Designing a nanobody against a Ferrovum PD-(D/E)XK domain protein

The target is a PD-(D/E)XK endonuclease-like domain-containing protein from Ferrovum sp.

Target sequence: MLTFNPERHEYRWNGQVVPSVTQVLEPLSDYSMVPVAVLERKKQIGLAVHAAIELDLKGDLDESTIHPAWEGYFHGWRKFKEQSGFVVESTEQRVFSEKYRFAGTLDLVGALHRVPALIDTKTTTVLMPTVGPQTAAYAEGIKKTRINRYALQLSPDGKYNLEPCTDKGDWATFQAALTLWYWRQKCKKQ

Starting nanobody, numbered sequentially along the chain: QVQLVESGGGSVQAGGSLRLSCAASGYISDFKRMGWFRQAPGKEREGVAALLVPFGLKYYADSVKGRFTVSLDNAKNTVYLQMNSLKPEDTALYYCAATRGFTRLYWADDYYSYWGQGTQVTVSA

Computed backbone of the complex, before any changes:
């Protein structure tokens, strides 16, 4: 059984800790130059945008709660939805790979022009190359390794960029990072 | 150590109103999400309403949408649930819940780390 501890951001499978996709990839990202308060604010904005997208898709979003701090990103989402014809099948899907022993939360699965698509939504100024390995890990977690993968980059000015993740090496990159993650855990026990 | 204490439960006739309060012993600004769950006898606990503490974004279960309003008073360190047009089906033990975690799944119980002991709401036909 897969469980989650929100205070520690920790997944467990049958009581044993397993890493999340983002924890596995964290060493490939360098945020050391970003002040802690700025990083915290960016996480809060991301949380609000993802929540608003989920509520919008369910028809449950109270428009009066749309906040100036993140409304531009949300307008980009609505523009994407209107222009792309994306049909959503699931949101915020908890995933687990028993074979490779990692967990995560997948943003969007659906179809673009009747073709299955996996989309990871980003509110960052720069789209990090780790999004490729990240979406490959999600595809493995749902056992759809040939699904088309995308990063949807939302901007505060209401624009969006839908970037395909087509690097055939993405899964191998994630596996290498996962191997290093487990190696580091083993070294901590010594 | 955070404690959540619910109050404002009671008995009311169908069509009536109640206002539940959830007082927190710590700063509610430290939480990312606070919300209300309910459990009727013999049923699973279900999400009712929640808010994202940063920015005030609000969520409602379909069964209460339009009738219930969740709100936050930072000065009093308190979350409220205003329940209008109450129905017998709303009879349940109501729990306040909170988390400091950055999580987007607002109805999953295991995403909430802090829970109150509950306050009973009974709605007569």
């Amino acid at each position: 059984m897969l469980t989650f501890n929100p205070e520690r951001h920790e997944y467990r499978w049958n009581g044993q800790v397993v890493p999340s996709v983002t924890q596995v990839l964290e060493p490939l990202s360098d945020y050391s130059m970003v002040p802690v308060a700025v990083l915290e604010r960016k996480k809060q904005i991301g949380l609000a945008v993802h929540a608003a997208i989920e509520l919008d898709l369910k028809g449950d979003l109270d428009e009066s709660t749309i906040h100036p701090a993140w409304e531009g990103y949300f307008h980009g989402w609505r523009k994407f939805k209107e222009q792309s014809g994306f049909v959503v099948e699931s949101t915020e899907q908890r995933v687990f790979s028993e074979k490779y022993r990692f967990a995560g939360t997948l943003d969007l699965v659906g179809a673009l022009h009747r073709v299955p698509a996996l989309i990871d939504t980003k509110t960052t100024t720069v789209l990090m190359p780790t999004v490729g390995p990240q979406t490959a890990a999600y595809a493995e977690g749902i056992k759809k390794t040939r699904i088309n993968r995308y990063a949807l980059q939302l901007s505060p000015d209401g624009k969006y960029n839908l970037e395909p993740c087509t690097d055939k090496g993405d899964w191998a990159t994630f596996q290498a990072a996962l191997t290093l993650w487990y190696w580091r855990q083993k070294c901590k026990k010594q | 150590q955070v404690q959540l204490v619910e109050s404002g439960g009671g008995s009311v006739q169908a069509g009536g109103s109640l206002r539940l309060s959830c007082a927190a012993s710590g700063y509610i600004s430290d939480f990312k999400r606070m919300g209300w769950f309910r459990q009727a006898p013999g049923k699973e606990r279900e999400g009712v309403a929640a808010l994202l503490v940063p920015f005030g974004l609000k969520y409602y279960a379909d069964s209460v949408k339009g009738r219930f309003t969740v709100s936050l008073d930072n000065a009093k360190n308190t979350v409220y649930l205003q329940m209008n047009s109450l129905k017998p089906e709303d009879t349940a033990l109501y729990y306040c819940a909170a988390t400091r975690g950055f999580t987007r799944l607002y109805w999953a119980d295991d995403y909430y780390s802090y829970w109150g002991q509950g306050t009973q709401v009974t709605v007569s036909a």

All structures and outcomes here are computed predictions, and no affinity has been measured.

Round 1. What happens when the nanobody takes R33->P in CDR1, with S113->D and Y114->A in CDR3? Result: predicted affinity falls. S113 hydrogen-bonds to the target's E7, and aspartate turns that pairing into a meeting of negative charges. P33 and A114 give up faint contacts with target L47 and E7, while the binder's K32 loses its salt bridge to target E40. Repulsion is a plausible cause, though the replacements are not tested separately. The starting design remains the parent, the best so far on which the next round builds.

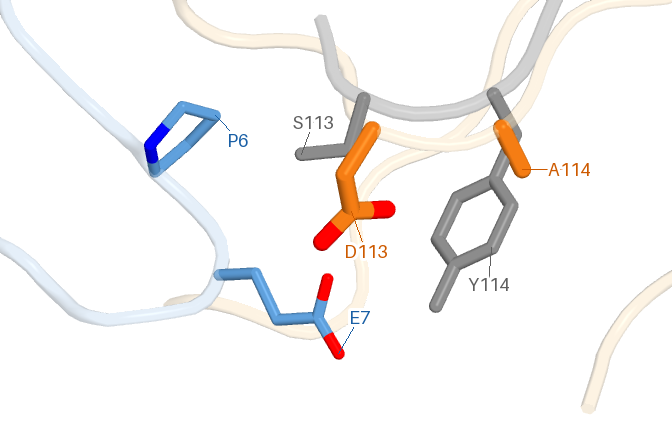
S113->D and Y114->A beside target P6 and E7, with old side chains in gray, new ones in orange and target residues in blue. Each close-up shows one of several predicted models, with close polar atoms joined by dashes; the text goes by what most predictions agree on, which may be fewer bonds.

Round 2. How does the binder respond to F55->R in CDR2? Result: predicted affinity falls sharply. The phenylalanine ring lies against target R41, Q44, I45, A48, H67, A69 and W70, a patch with plenty of nonpolar surface. With arginine, no reliable bound structure emerges, so there are no new contacts to inspect. A flexible, charged side chain is probably a poor substitute for the ring, especially near the positive R41. The parent is unchanged.

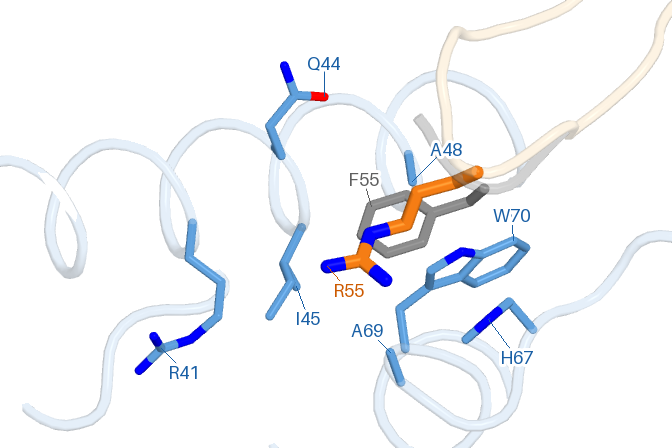
F55->R among target R41, Q44, I45, A48, H67, A69 and W70.

Round 3. What comes of P54->Q in CDR2, together with R104->N and D110->I in CDR3? Result: predicted affinity falls. R104 forms salt bridges with the target's E92 and D107 and a hydrogen bond with H50. The shorter, neutral asparagine still touches H50 and hydrogen-bonds to E92, but cannot pair charges. I110 trades a salt bridge with target R94 for packing against F4, and Q54 only grazes target Q44, where proline sat snugly. The lost charge pairs are the likeliest explanation, and none of the replacements is kept.

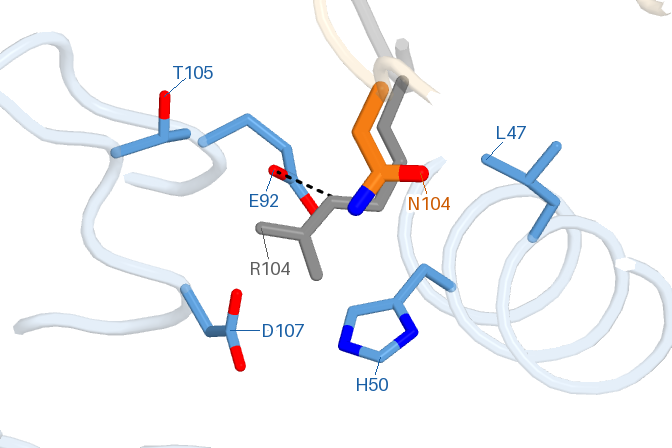
R104->N with target L47, H50, E92, T105 and D107.

Round 4. Where do R33->V, L52->W and F102->E, one in each CDR, take the design? Result: a steep fall in predicted affinity. In the parent, L52 rests on target L47 and A48, F102 lies along E40, K43 and Q44 of the same helix, and R33 brushes L47. The variant cannot be placed on the target with confidence. Tryptophan may crowd the helix, or glutamate may be repelled by E40, but both are guesses. The starting design carries on.

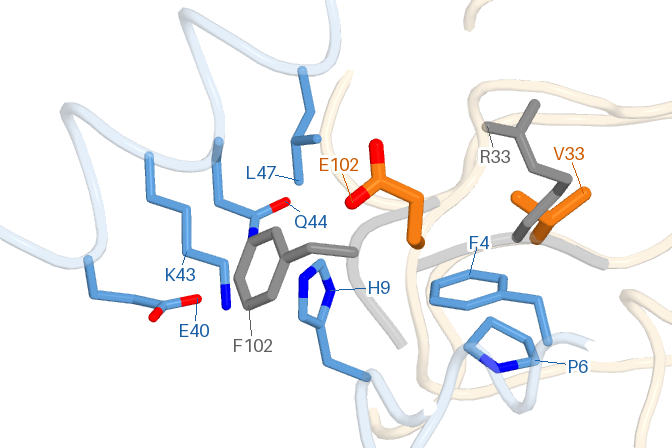
F102->E and R33->V with target F4, P6, H9, E40, K43, Q44 and L47.

Round 5. What does L57->I do in CDR2? Result: predicted affinity rises. Leucine contacts the target's A52, L55 and W70, whereas isoleucine keeps W70 and shifts onto A48 and A51. The binder's R104 also picks up target L47. These isomers are equally large and similarly hydrophobic, so the gain probably comes from shape: branching nearer the backbone seems to suit the alanine-lined face of the helix. This design becomes the parent.

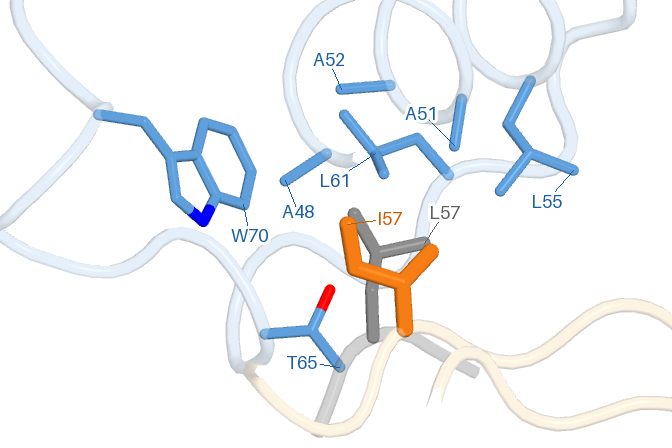
L57->I with target A48, A51, A52, L55, L61, T65 and W70.

Round 6. What follows from I57->V and Y59->I in CDR2, plus D110->N in CDR3? Result: predicted affinity falls a long way. Both smaller CDR2 side chains lose target A51, although V57 keeps A48 and W70, and I59 keeps L55. Neutral N110 gives up the salt bridge to target R94 and the hydrogen bond to the backbone of F4 that aspartate makes in this parent. The binder's L105 also pulls away from target E92, R94 and T105. Both loops appear to loosen their hold, and the round 5 parent stays.

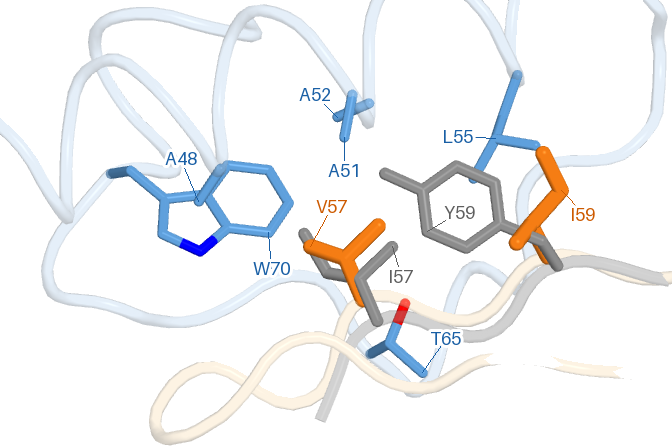
I57->V and Y59->I with target A48, A51, A52, L55, T65 and W70.

Round 7. How does the design fare with P54->E in CDR2, and W107->R and Y111->S in CDR3? Result: predicted affinity rises. E54 exchanges proline's packing on target Q44 for a salt bridge with R41. The other changes look less helpful. R107 brings a positive charge near target K58, where tryptophan had no lasting contact, and S111 surrenders tyrosine's packing on target F4 and R94 and its hydrogen bonds to Y11 and R94. The new salt bridge, or a fresh contact between binder T103 and target P6, may outweigh those costs. All three replacements pass into the parent.

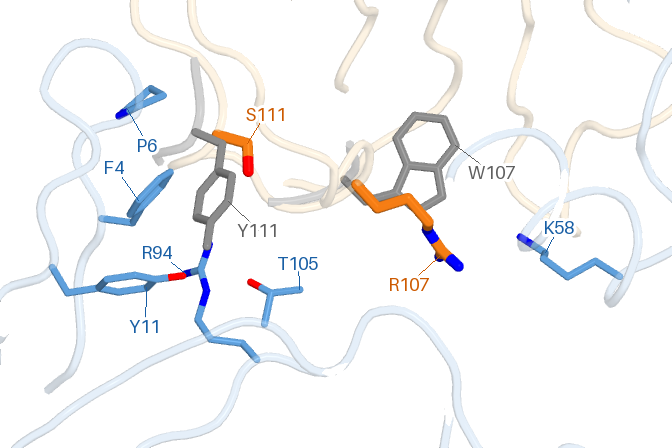
Y111->S and W107->R with target F4, P6, Y11, K58, R94 and T105.

Round 8. What is the effect of R100->E, D110->F and S113->T, all in CDR3? Result: predicted affinity falls heavily. F110 lies against the target's T3, F4 and R94, but offers neither aspartate's salt bridge to R94 nor its hydrogen bond to the F4 backbone. Position 100 has no stable contact with either charge, and T113 only skims target P6. The binder's Y106 also loses a hydrogen bond to target K58. As in round 3, nonpolar packing at position 110 may be a poor exchange for a charge pair. The replacements are dropped.

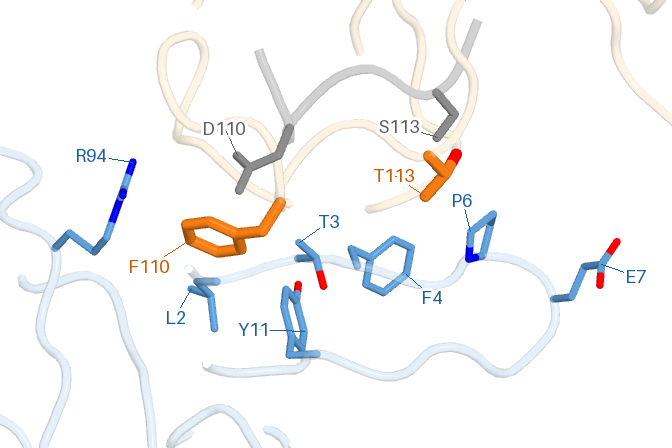
D110->F and S113->T with target L2, T3, F4, P6, E7, Y11 and R94.

Round 9. What does F102->L in CDR3 do by itself? Result: predicted affinity falls. Leucine still rests on target K43 and Q44 but no longer reaches E40, and the binder's Y106 loses its packing against target E54. The broader ring presumably covers more of the nonpolar stems of these long helix side chains. The parent keeps phenylalanine.

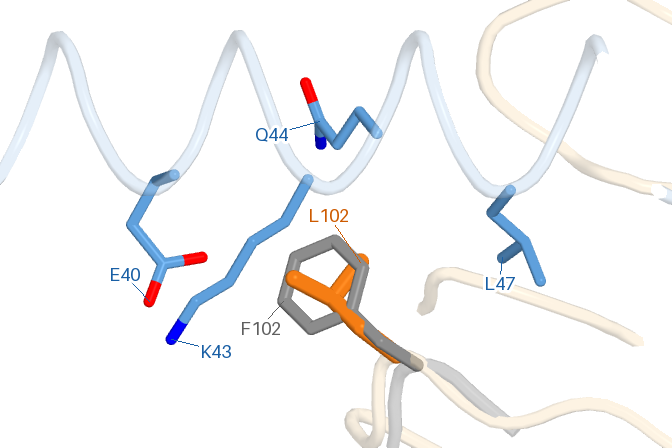
F102->L beside target E40, K43, Q44 and L47.

Round 10. What about L52->D in CDR2, with L105->I and Y106->K in CDR3? Result: a large fall in predicted affinity. D52 loses the contact with target L47, a hydrophobic neighbor ill suited to a carboxylate. I105 holds on to target R94 but lets go of E92. K106 gains a salt bridge with target E54 and touches A51, at the price of tyrosine's hydrogen bond to K58. The added charge pair is not enough to rescue the combination, and the round 7 parent stands.

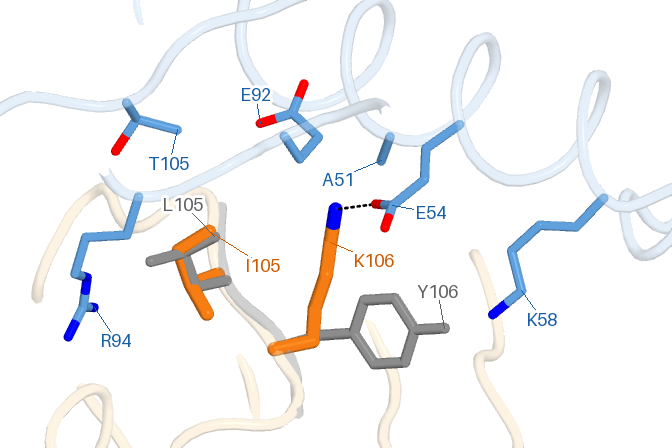
L105->I and Y106->K with target A51, E54, K58, E92, R94 and T105.

Round 11. What happens with K32->R in CDR1, alongside R104->N and A108->S in CDR3? Result: predicted affinity falls. R32 forms a salt bridge with target E40, where this parent's lysine merely brushes Q44 and L47. Position 108 stays at the fringe of target R94. N104 finds a hydrogen bond to the backbone of target L47, but forfeits H50 and the salt bridges to E92 and D107. This echoes round 3 and suggests that the arginine matters, although neither round isolates it. Nothing is carried forward.

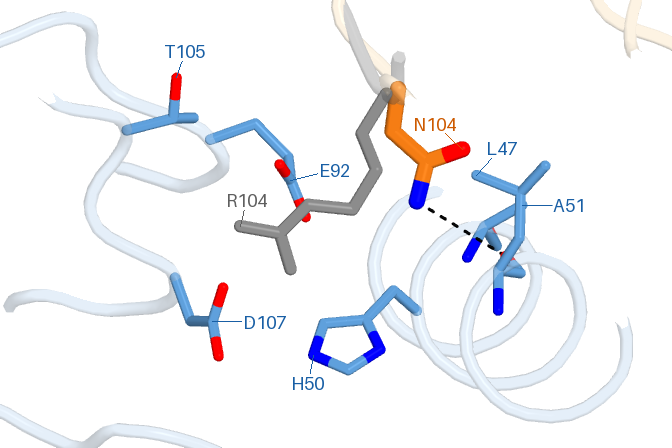
R104->N with target L47, H50, A51, E92, T105 and D107.

Round 12. How do F102->V, S113->K and Y114->N play out in CDR3? Result: predicted affinity falls markedly. Valine loses the ring's packing on target E40, K43 and Q44, leaving only glancing contacts. K113 lies against target E7 without forming a salt bridge, and N114, like the tyrosine, hardly engages E7. The binder's L105 and D110 lose packing on target E92 and F4, respectively. Valine may be too short to reach the helix properly. The parent is retained.

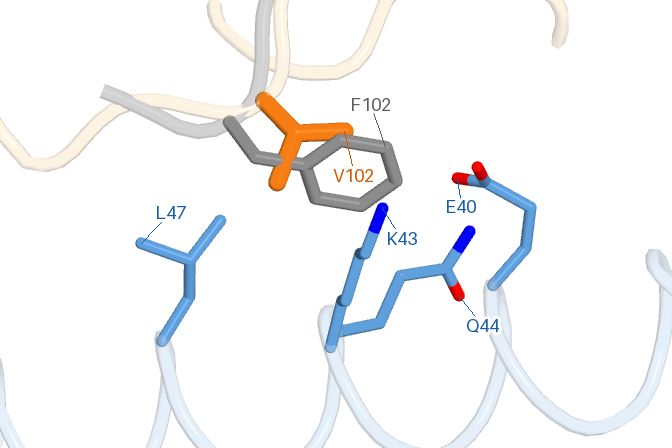
F102->V beside target E40, K43, Q44 and L47.

Round 13. What if F102->L comes with K32->Y in CDR1 and D109->P in CDR3? Result: predicted affinity rises. L102 again keeps target K43 and Q44 and loses E40. Y32 only grazes target L47, and position 109 has no persistent contact before or after. The binder's R104 gains target T105 but loses packing on E92. These contacts do not explain the gain. Since F102->L alone sets the same parent back, the benefit presumably involves Y32, P109 or both, perhaps through proline stiffening the loop. This variant is the new parent.

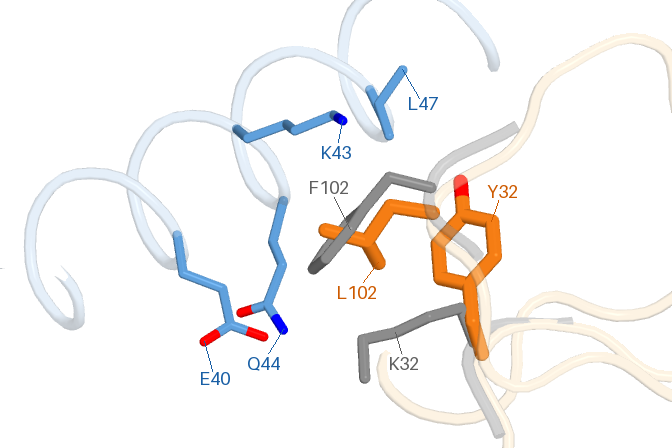
F102->L and K32->Y with target E40, K43, Q44 and L47.

Round 14. What do Y59->H in CDR2, and G101->A and Y106->P in CDR3, bring? Result: predicted affinity rises. H59 preserves a ring against target L55, and the methyl group of A101 firms up a faint contact with target P6. P106 gives up only marginal contacts with target E54 and K58. The binder's R104 gains a hydrogen bond to the backbone of target T105, while I57 loses target A51. Removing a glycine and adding a proline both restrict the backbone, which may help hold CDR3 in its bound shape. The replacements are kept together.

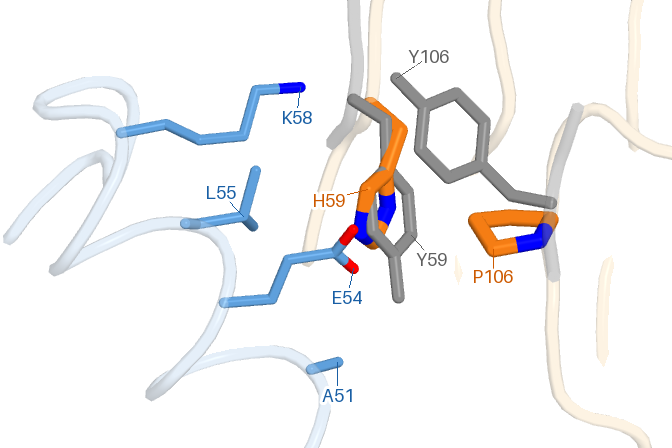
Y59->H and Y106->P with target A51, E54, L55 and K58.

Round 15. How does the binder take Y32->R in CDR1, with L52->K and E54->D in CDR2? Result: predicted affinity falls. R32 makes a salt bridge with target E40, and K52 settles against A48, where leucine only brushed A51. The shorter D54 hydrogen-bonds to target Q44 but loses glutamate's salt bridge to R41. The binder's R107 also comes close to the like-charged target K58. The lost reach and added repulsion may outweigh the new contacts, and the parent stays.

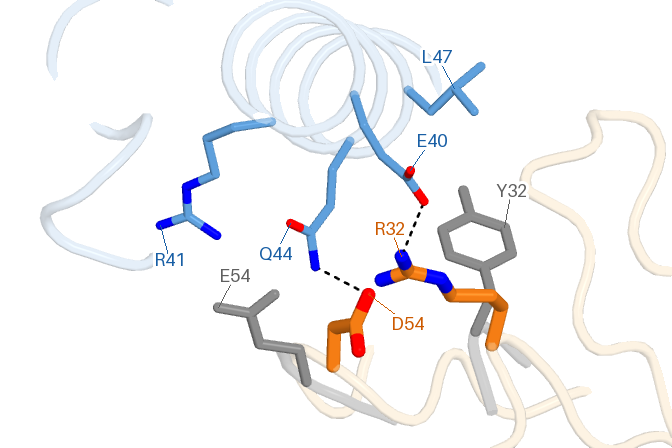
E54->D and Y32->R with target E40, R41, Q44 and L47.

The best design overall is the one from round 14, with a confidently modelled interface and a predicted affinity far above the start. It carries K32->Y, P54->E, L57->I, Y59->H, G101->A, F102->L, Y106->P, W107->R, D109->P and Y111->S.

Final sequence: QVQLVESGGGSVQAGGSLRLSCAASGYISDFYRMGWFRQAPGKEREGVAALLVEFGIKHYADSVKGRFTVSLDNAKNTVYLQMNSLKPEDTALYYCAATRALTRLPRAPDSYSYWGQGTQVTVSA

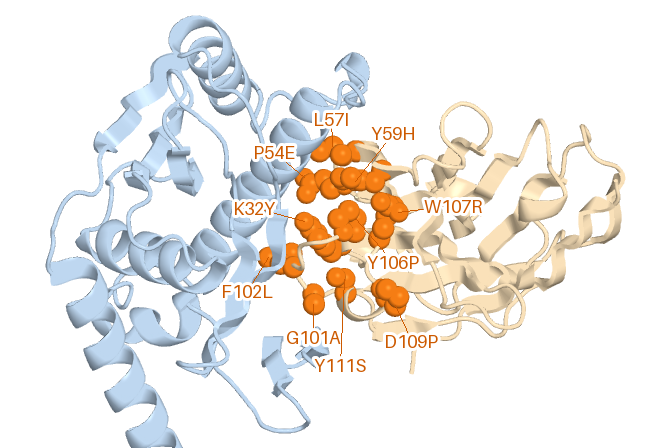
The whole final complex, with the target in pale blue, the binder in pale orange and side chains that differ from the start as orange spheres.

What does this target want from a binder? In CDR2, the predictions favor phenylalanine at 55 and isoleucine at 57 against target A48 and W70, both supported by single replacements. The best design flanks them with a ring at 59 on target L55 and a glutamate at 54 long enough to reach target R41. In the framework, K65 keeps a salt bridge with target D60.

In CDR3, the predictions favor matched charges: arginine at 104 for target E92 and D107, and aspartate at 110 for target R94 and the F4 backbone. Serine at 113 hydrogen-bonds to target E7. Nonpolar packing surrounds these pairs, with A101 and T103 at target P6, L105 on E92 and R94, and a sizeable hydrophobic residue at 102 on K43 and Q44. Phenylalanine beats leucine there in the only direct comparison. Prolines at 106 and 109 accompany predicted gains without lasting contacts of their own.

The clearest thing to avoid is arginine at 55. The predictions also disfavor combinations that remove the charge at 104 or 110, put an acid at 113, place valine or glutamate at 102, or swap L52 for a bulky or charged residue, though in each case other replacements may share the blame.